Target: a bacterial serine/threonine protein kinase, possibly a single domain of it.

Target sequence: MAETPWRPSEGWEAISRPPANLEEMAHESQLKFELRFYAAILQRYPDYVDVLRLMSQLLTQVGRYPEALEVDLRLVRLRPQDAVAHYNLACTYARLHKTDSAIRALRRAIELGYRDYRYIKQDRDLDSIRDDPRYRELMQQLESGNV

Starting minibinder sequence: MEKWRERRRDYTPEEEEIGRILIKEIKEEIEIREKEVERLEKEGGNPLDILYLKNQIKYYKKDLEKIPDI

Modelled complex:
């Protein structure tokens, strides 16, 4: 039986596809440029939150979820009351199929005030946990205002 | 949407200084490349070299918008 040693993610698939035209070549060059630039900044200033947020966003967009998790955990440690940091952590856990951790981080984000029900409902980063009863309970609580 | 981006209001003096240093460095990288583009355009330089520099200017300008100017 043939082995399929990898599972493509949305960001990994975008990175793996060859560029089809000059604009796509420039976009790929932009991604490589920004990865190098933010990494150099974080090497000098490893706890600079604004660039950590940019790096988390970039790593998530390109499907580098294990690296994004490392950055997201650092962000939550540096800013434990930041609802957005906990929400992004939940999304990264969900992309890694770490369902229990994703639910806990999502609940924490909601407790801290992340209550954009519409965005949460549509965010594809959370697709792996949408069928979990705990996720459905949280969404029901948000919809009804009982959080 | 803006799940990654929410401007903080509680910056330490160190974070303010880091932001100023980065902004200055980015502006210098832009200026260097803008002067090189101007030179190459006047001298009829290779269009691909000009495009490469213009893309780098574009990328730095976008990053400049993302670094807080405190």

All structures and outcomes here were predicted by computation, and none was measured in an experiment.

The first candidate, Ile67Val, ranked far worse than the starting design, which served as the template. In the binder's C-terminal loop, Ile67 had only grazed target Tyr48 and Val51, yet with the shorter valine the binder could not be placed reliably. Such light contacts did not explain so large a drop.

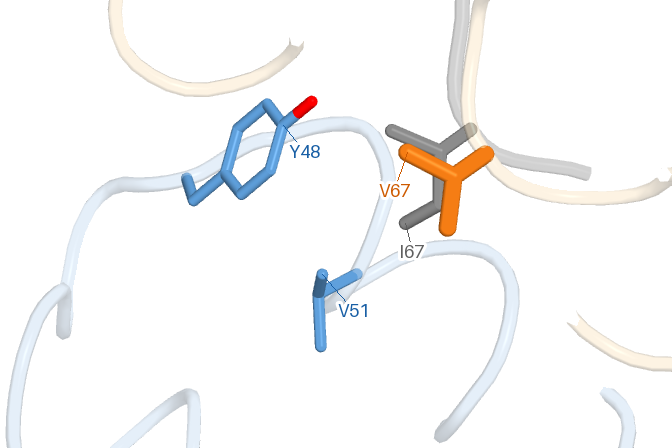
Ile67Val near target Tyr48 and Val51, with the old side chain in gray, the new one in orange and target residues in blue. Here and below, any dashes link polar atoms that lie close in one sampled model; the description keeps to bonds found in a majority of the models.

Combining Glu15Ile, Glu25Lys and Tyr59Phe greatly reduced predicted binding and left no dependable pose. On the binder's first helix, Glu15 and Glu25 had formed salt bridges with target Arg79 and Arg44, respectively. On its second, Tyr59 had rested against target Ser29, Gln30 and Phe33. Losing both acids may have mattered, but no change was isolated.

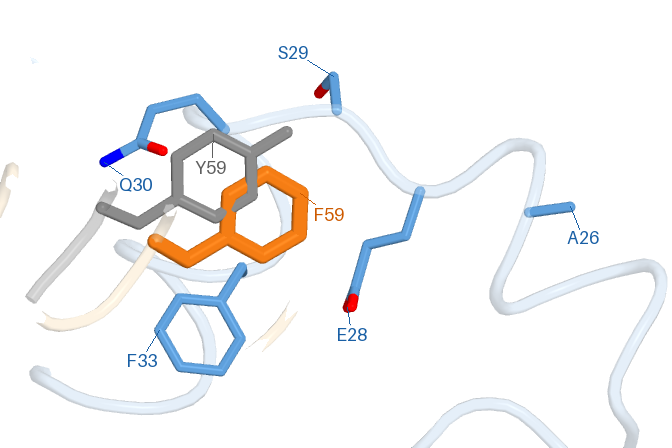
Tyr59Phe beside target Ala26, Glu28, Ser29, Gln30 and Phe33.

Asp63Ala ranked better and became the template. The second-helix aspartate had contacted target Phe37 and hydrogen-bonded to target Tyr38, but lay close to the target's negatively charged Glu34. Alanine kept only the Phe37 contact, while binder Leu51 gained one with target Ala26. Removing an acid from this aromatic, acidic patch probably outweighed the lost hydrogen bond.

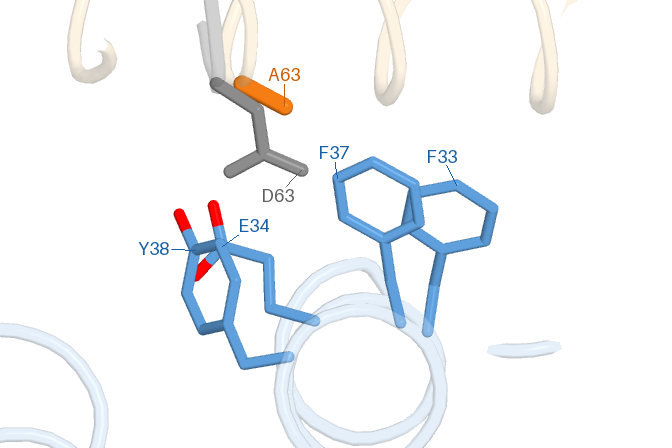
Asp63Ala with target Phe33, Glu34, Phe37 and Tyr38.

With Gln56Tyr, predicted binding was reduced. The glutamine on the second helix had just brushed target Phe33, whereas tyrosine packed against target Pro19, Met25 and Phe33 and hydrogen-bonded to target Arg36. However, binder Leu48 lost its contact with target Leu22, and binder Leu51 and Asn55 lost theirs with target Ala26. The ring may have been accommodated at its neighbors' expense.

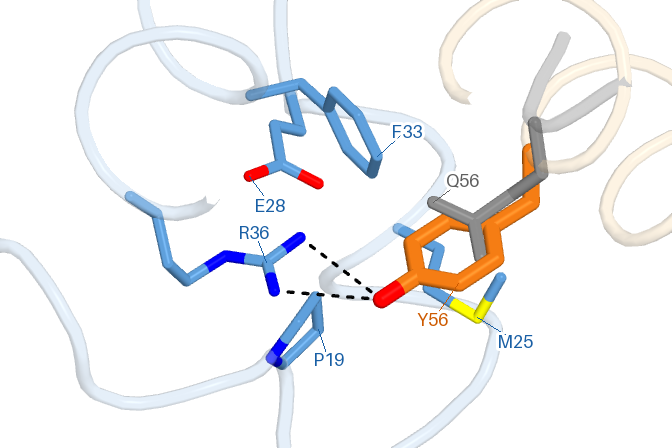
Gln56Tyr among target Pro19, Met25, Glu28, Phe33 and Arg36.

Tyr59Asn ranked worse than the template. Tyrosine had lain across target Glu28, Ser29, Gln30 and Phe33, hydrogen-bonding to the backbone of Glu28 and Gln30. Asparagine reached only Gln30 and Phe33. Despite contacts gained elsewhere, the smaller side chain apparently could not replace the ring's coverage of the target loop.

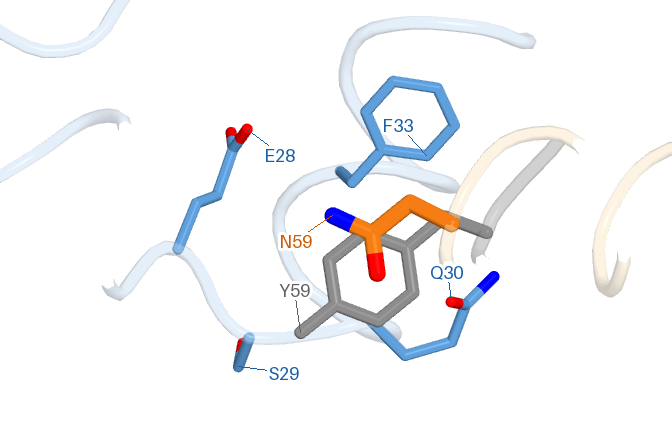
Tyr59Asn beside target Glu28, Ser29, Gln30 and Phe33.

A candidate carrying Lys3Arg, Glu6Met and Ile21Leu also ranked worse. In the binder's N-terminal loop, Arg3 kept the salt bridges to target Asp123 and Asp125 and added hydrogen bonds to target Asn88, but lost target Tyr119. Binder Met6 settled against target Asp50 and Arg53, while binder Leu21 gave up faint contacts with target Arg44 and Tyr45. These mixed effects pointed to no single cause.

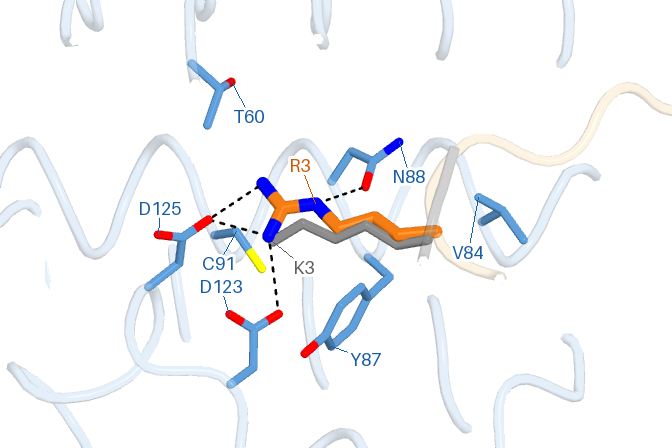
Lys3Arg with target Tyr87, Asn88, Cys91, Asp123 and Asp125.

Together, Lys3Arg, Glu15Ile and Lys62Arg sharply reduced predicted binding, and no reliable complex emerged. In the template, binder Lys62 had touched target Gln30, and binder Glu15 had met target Tyr48 and Arg79. Both arginines preserved charge, whereas Glu15Ile removed a salt-bridging acid. Its presence in another unplaceable candidate made it a suspect, though an unproven one.

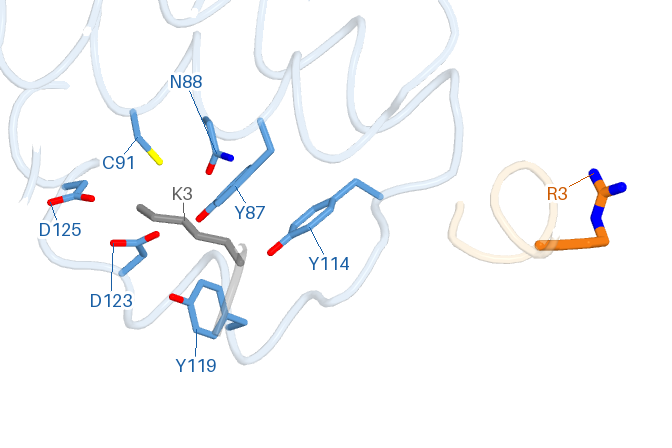
Lys3Arg, laid onto the earlier design's pose, near target Tyr87, Tyr119, Asp123 and Asp125.

Tyr11Arg, Gln56Tyr and Ala63Val improved predicted binding, and all three passed into the template. Where binder Tyr11 had simply leaned on target Asp50, arginine formed a salt bridge with it and a hydrogen bond to target Tyr48. Binder Val63 extended alanine's contact with target Phe37 to Phe33, Glu34 and Tyr38, plausibly filling that patch without restoring a charge. Binder Tyr56 met target Phe33 and this time hydrogen-bonded to target Glu28. Since it had ranked worse alone, its companions may have offset it or altered its fit, but the credit could not be divided.

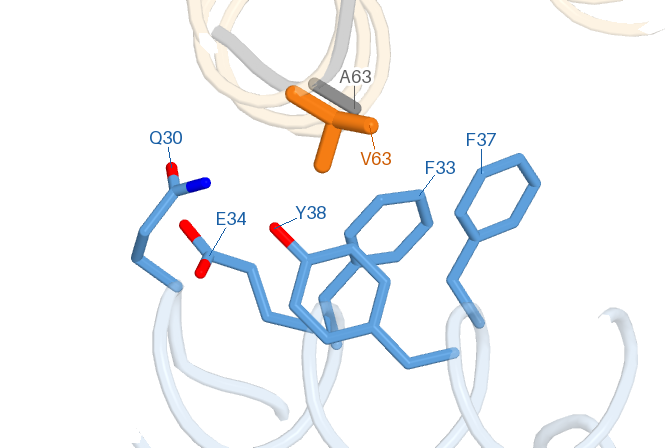
Ala63Val with target Gln30, Phe33, Glu34, Phe37 and Tyr38.

The candidate with Arg8Gln, Leu22Gln and Tyr59Val ranked far worse than the new template. Binder Arg8 had only skimmed target Asp50, so it had little contact to lose. Polar glutamine at binder position 22 traded target Ile41 for Tyr45, and Val59 retained only target Phe33. Poorer packing on both binder helices was a likely cause.

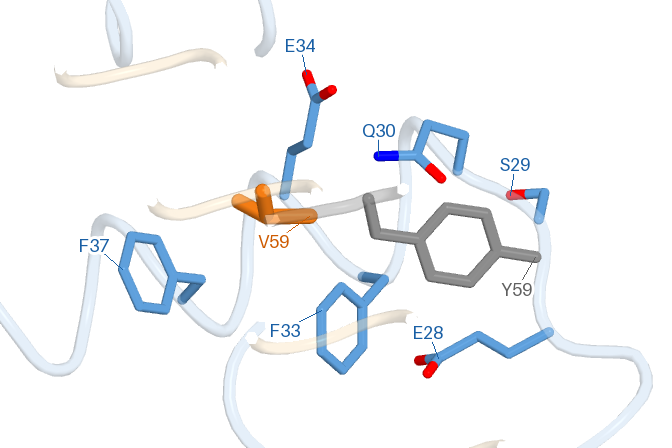
Tyr59Val near target Glu28, Ser29, Gln30 and Phe33.

Glu6Ile left predicted binding essentially unchanged and was not kept. The loop glutamate had touched target Val84 while lying near the like charge of target Asp82, and isoleucine found no lasting partner. Relief of repulsion may have balanced the lost packing, or neither mattered much.

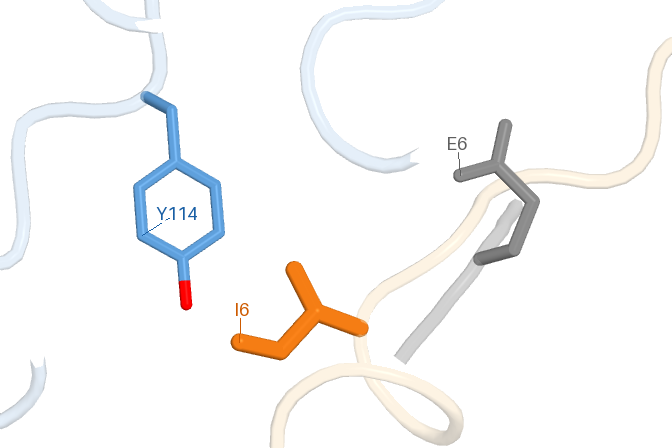
Glu6Ile near target Tyr114, with the old binder laid onto the new pose.

Lys3Asp ranked about level with the template, which stayed in place. Reversing the charge removed the salt bridges to target Asp123 and Asp125 and the packing against target Tyr87 and Tyr119. Binder Met1 picked up contacts with target Ser56, Gln57 and Thr60, suggesting that this end of the loop could rearrange and compensate.

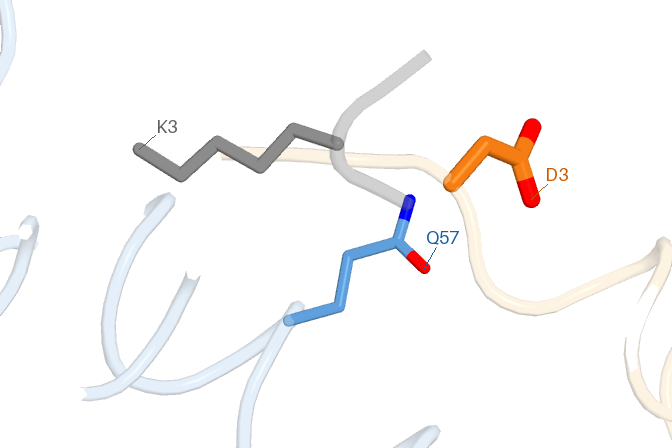
Lys3Asp near target Gln57, with the old binder laid onto the new pose.

Asp49Trp made no clear difference to the ranking and was not adopted. On the second helix, aspartate had scarcely reached target Leu22, while tryptophan packed against both it and target Met25. Binder Leu48 and Leu51 gained contacts as binder Tyr52, Tyr56 and Tyr59 lost some, so the exchange may have evened out.

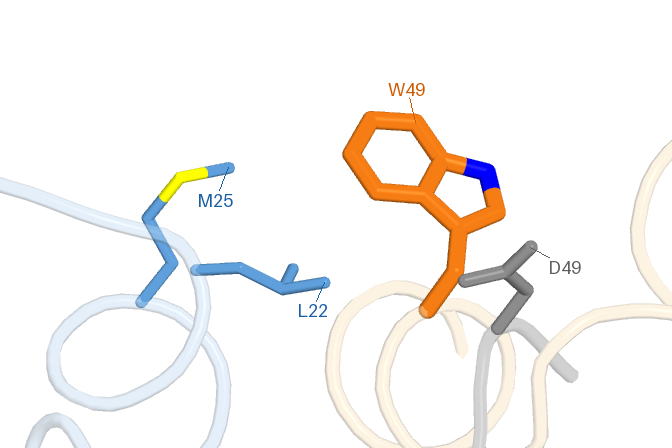
Asp49Trp beside target Leu22 and Met25.

After Trp4Tyr, predicted binding was about the same, and the template kept tryptophan. The larger ring had covered target Ser56, Gln57, Thr60 and Asn88. Tyrosine held on to Gln57 and Asn88, which seemed sufficient at this loop position.

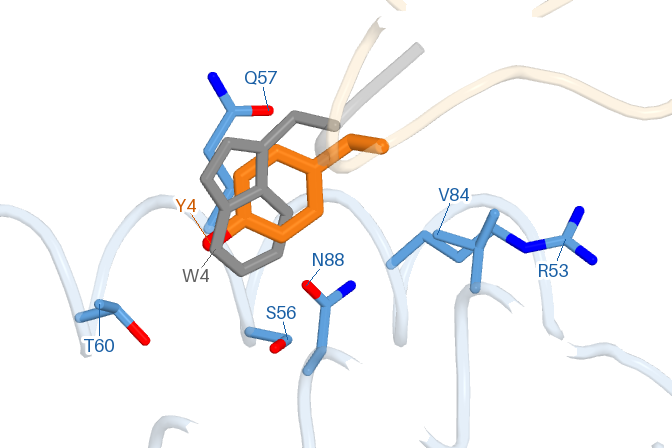
Trp4Tyr with target Ser56, Gln57, Thr60 and Asn88.

Lys3Trp, Leu22Tyr and Tyr59Arg in combination ranked far worse, and the binder shifted on the target. Trp3 lost lysine's salt bridges, Tyr22 exchanged target Tyr48 for Tyr45, and Arg59 no longer packed against target Glu28 or Ser29. The bridge from binder Glu25 to target Arg44 also disappeared, as did the contact of binder Val63 with target Tyr38. The cost probably reflected this wider disturbance.

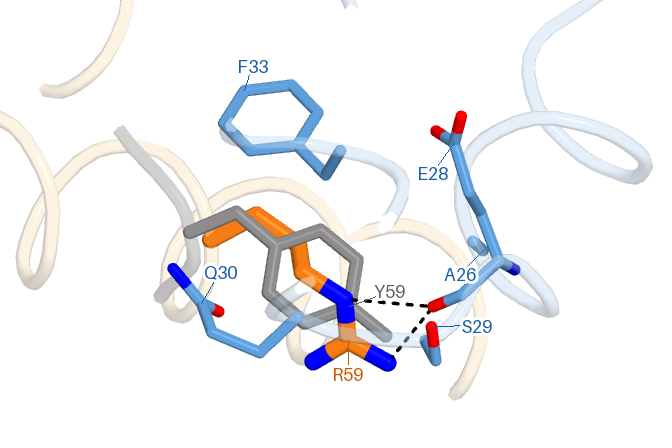
Tyr59Arg beside target Ala26, Glu28, Ser29, Gln30 and Phe33.

Arg5Glu ranked much like the template and was not carried forward. Neither side chain made lasting contact with the target, which likely explained why this loop position tolerated a charge reversal.

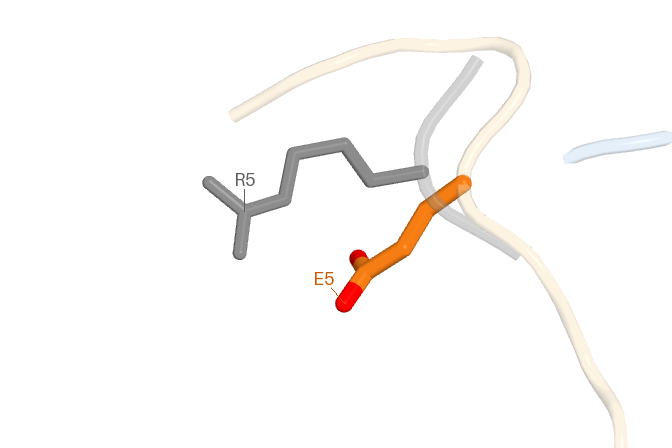
Arg5Glu, with no target residue close enough to be drawn.

Introducing Arg11His, Tyr59Asn and Tyr60Phe reduced predicted binding. Histidine hydrogen-bonded to target Asp50 but lost the salt bridge and the bond to target Tyr48. Asparagine again fell short of target Glu28 and Ser29, while phenylalanine preserved the packing against target Phe33 and Phe37. Tyr59Asn had already ranked worse alone, so it probably contributed.

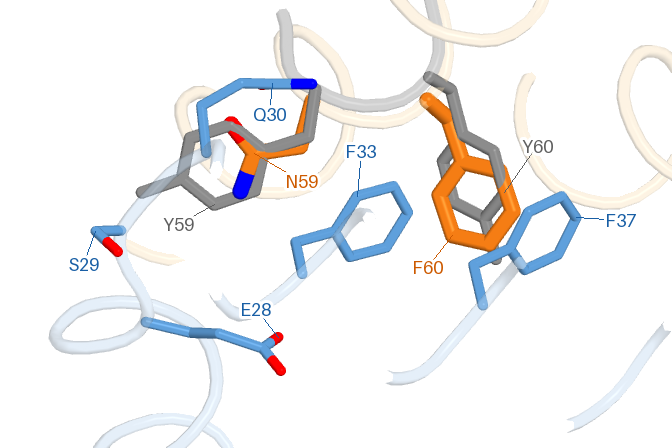
Tyr59Asn and Tyr60Phe with target Glu28, Ser29, Gln30, Phe33 and Phe37.

With Glu15Asp, predicted binding was roughly unchanged, and glutamate stayed in the template. The shorter acid kept both the contact with target Tyr48 and the salt bridge to target Arg79, and binder Arg7 gained a bridge to target Asp82. Charge appeared to matter more than length here.

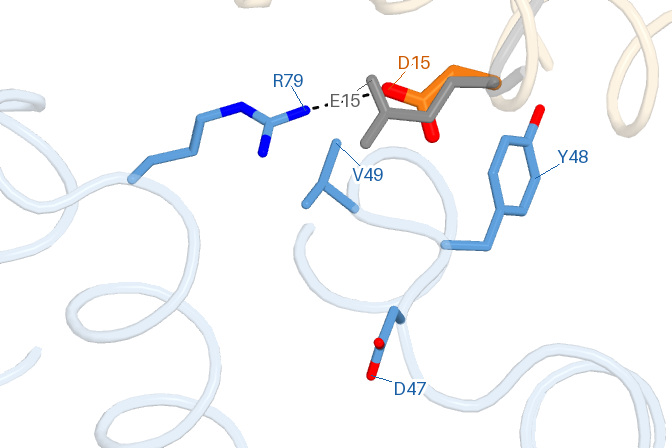
Glu15Asp near target Asp47, Tyr48, Val49 and Arg79.

The best design overall carried Tyr11Arg, Gln56Tyr and Asp63Val, the last by way of alanine. It ranked far better than the start, and its interface was predicted with confidence.

Final sequence: MEKWRERRRDRTPEEEEIGRILIKEIKEEIEIREKEVERLEKEGGNPLDILYLKNYIKYYKKVLEKIPDI

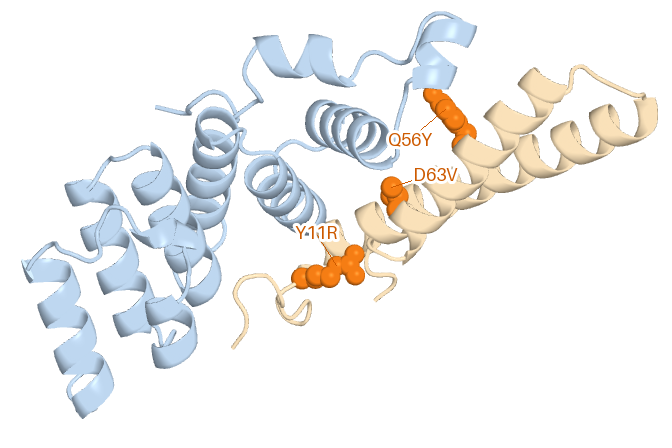
The whole final complex, with the target in pale blue, the binder in pale orange and side chains that differ from the start as orange spheres.

Against this target, the predictions favored a second binder helix fitted closely to target Phe33, Phe37 and Tyr38. That meant a small nonpolar side chain at binder position 63, an aromatic ring at 60, and tyrosine at 59 to reach the target's Glu28 to Gln30 stretch. Tyrosine at binder position 56 was favored only in company with Val63 and Arg11, the latter pairing with target Asp50.

On the first helix, the better-ranked designs kept an acid at binder position 15 facing target Arg79, glutamate at 25 facing target Arg44, and leucine at 22 against target Ile41 and Tyr48. These features were removed only in combined changes, so their separate weights remained uncertain. Binder positions 3 to 6 and 49 tolerated the single changes tried but gained nothing from them.

The predictions argued against placing an acid at binder position 63 beside target Glu34, replacing binder Tyr59, shortening binder Ile67, or counting on a bulky side chain whose new contacts displaced those of its neighbors.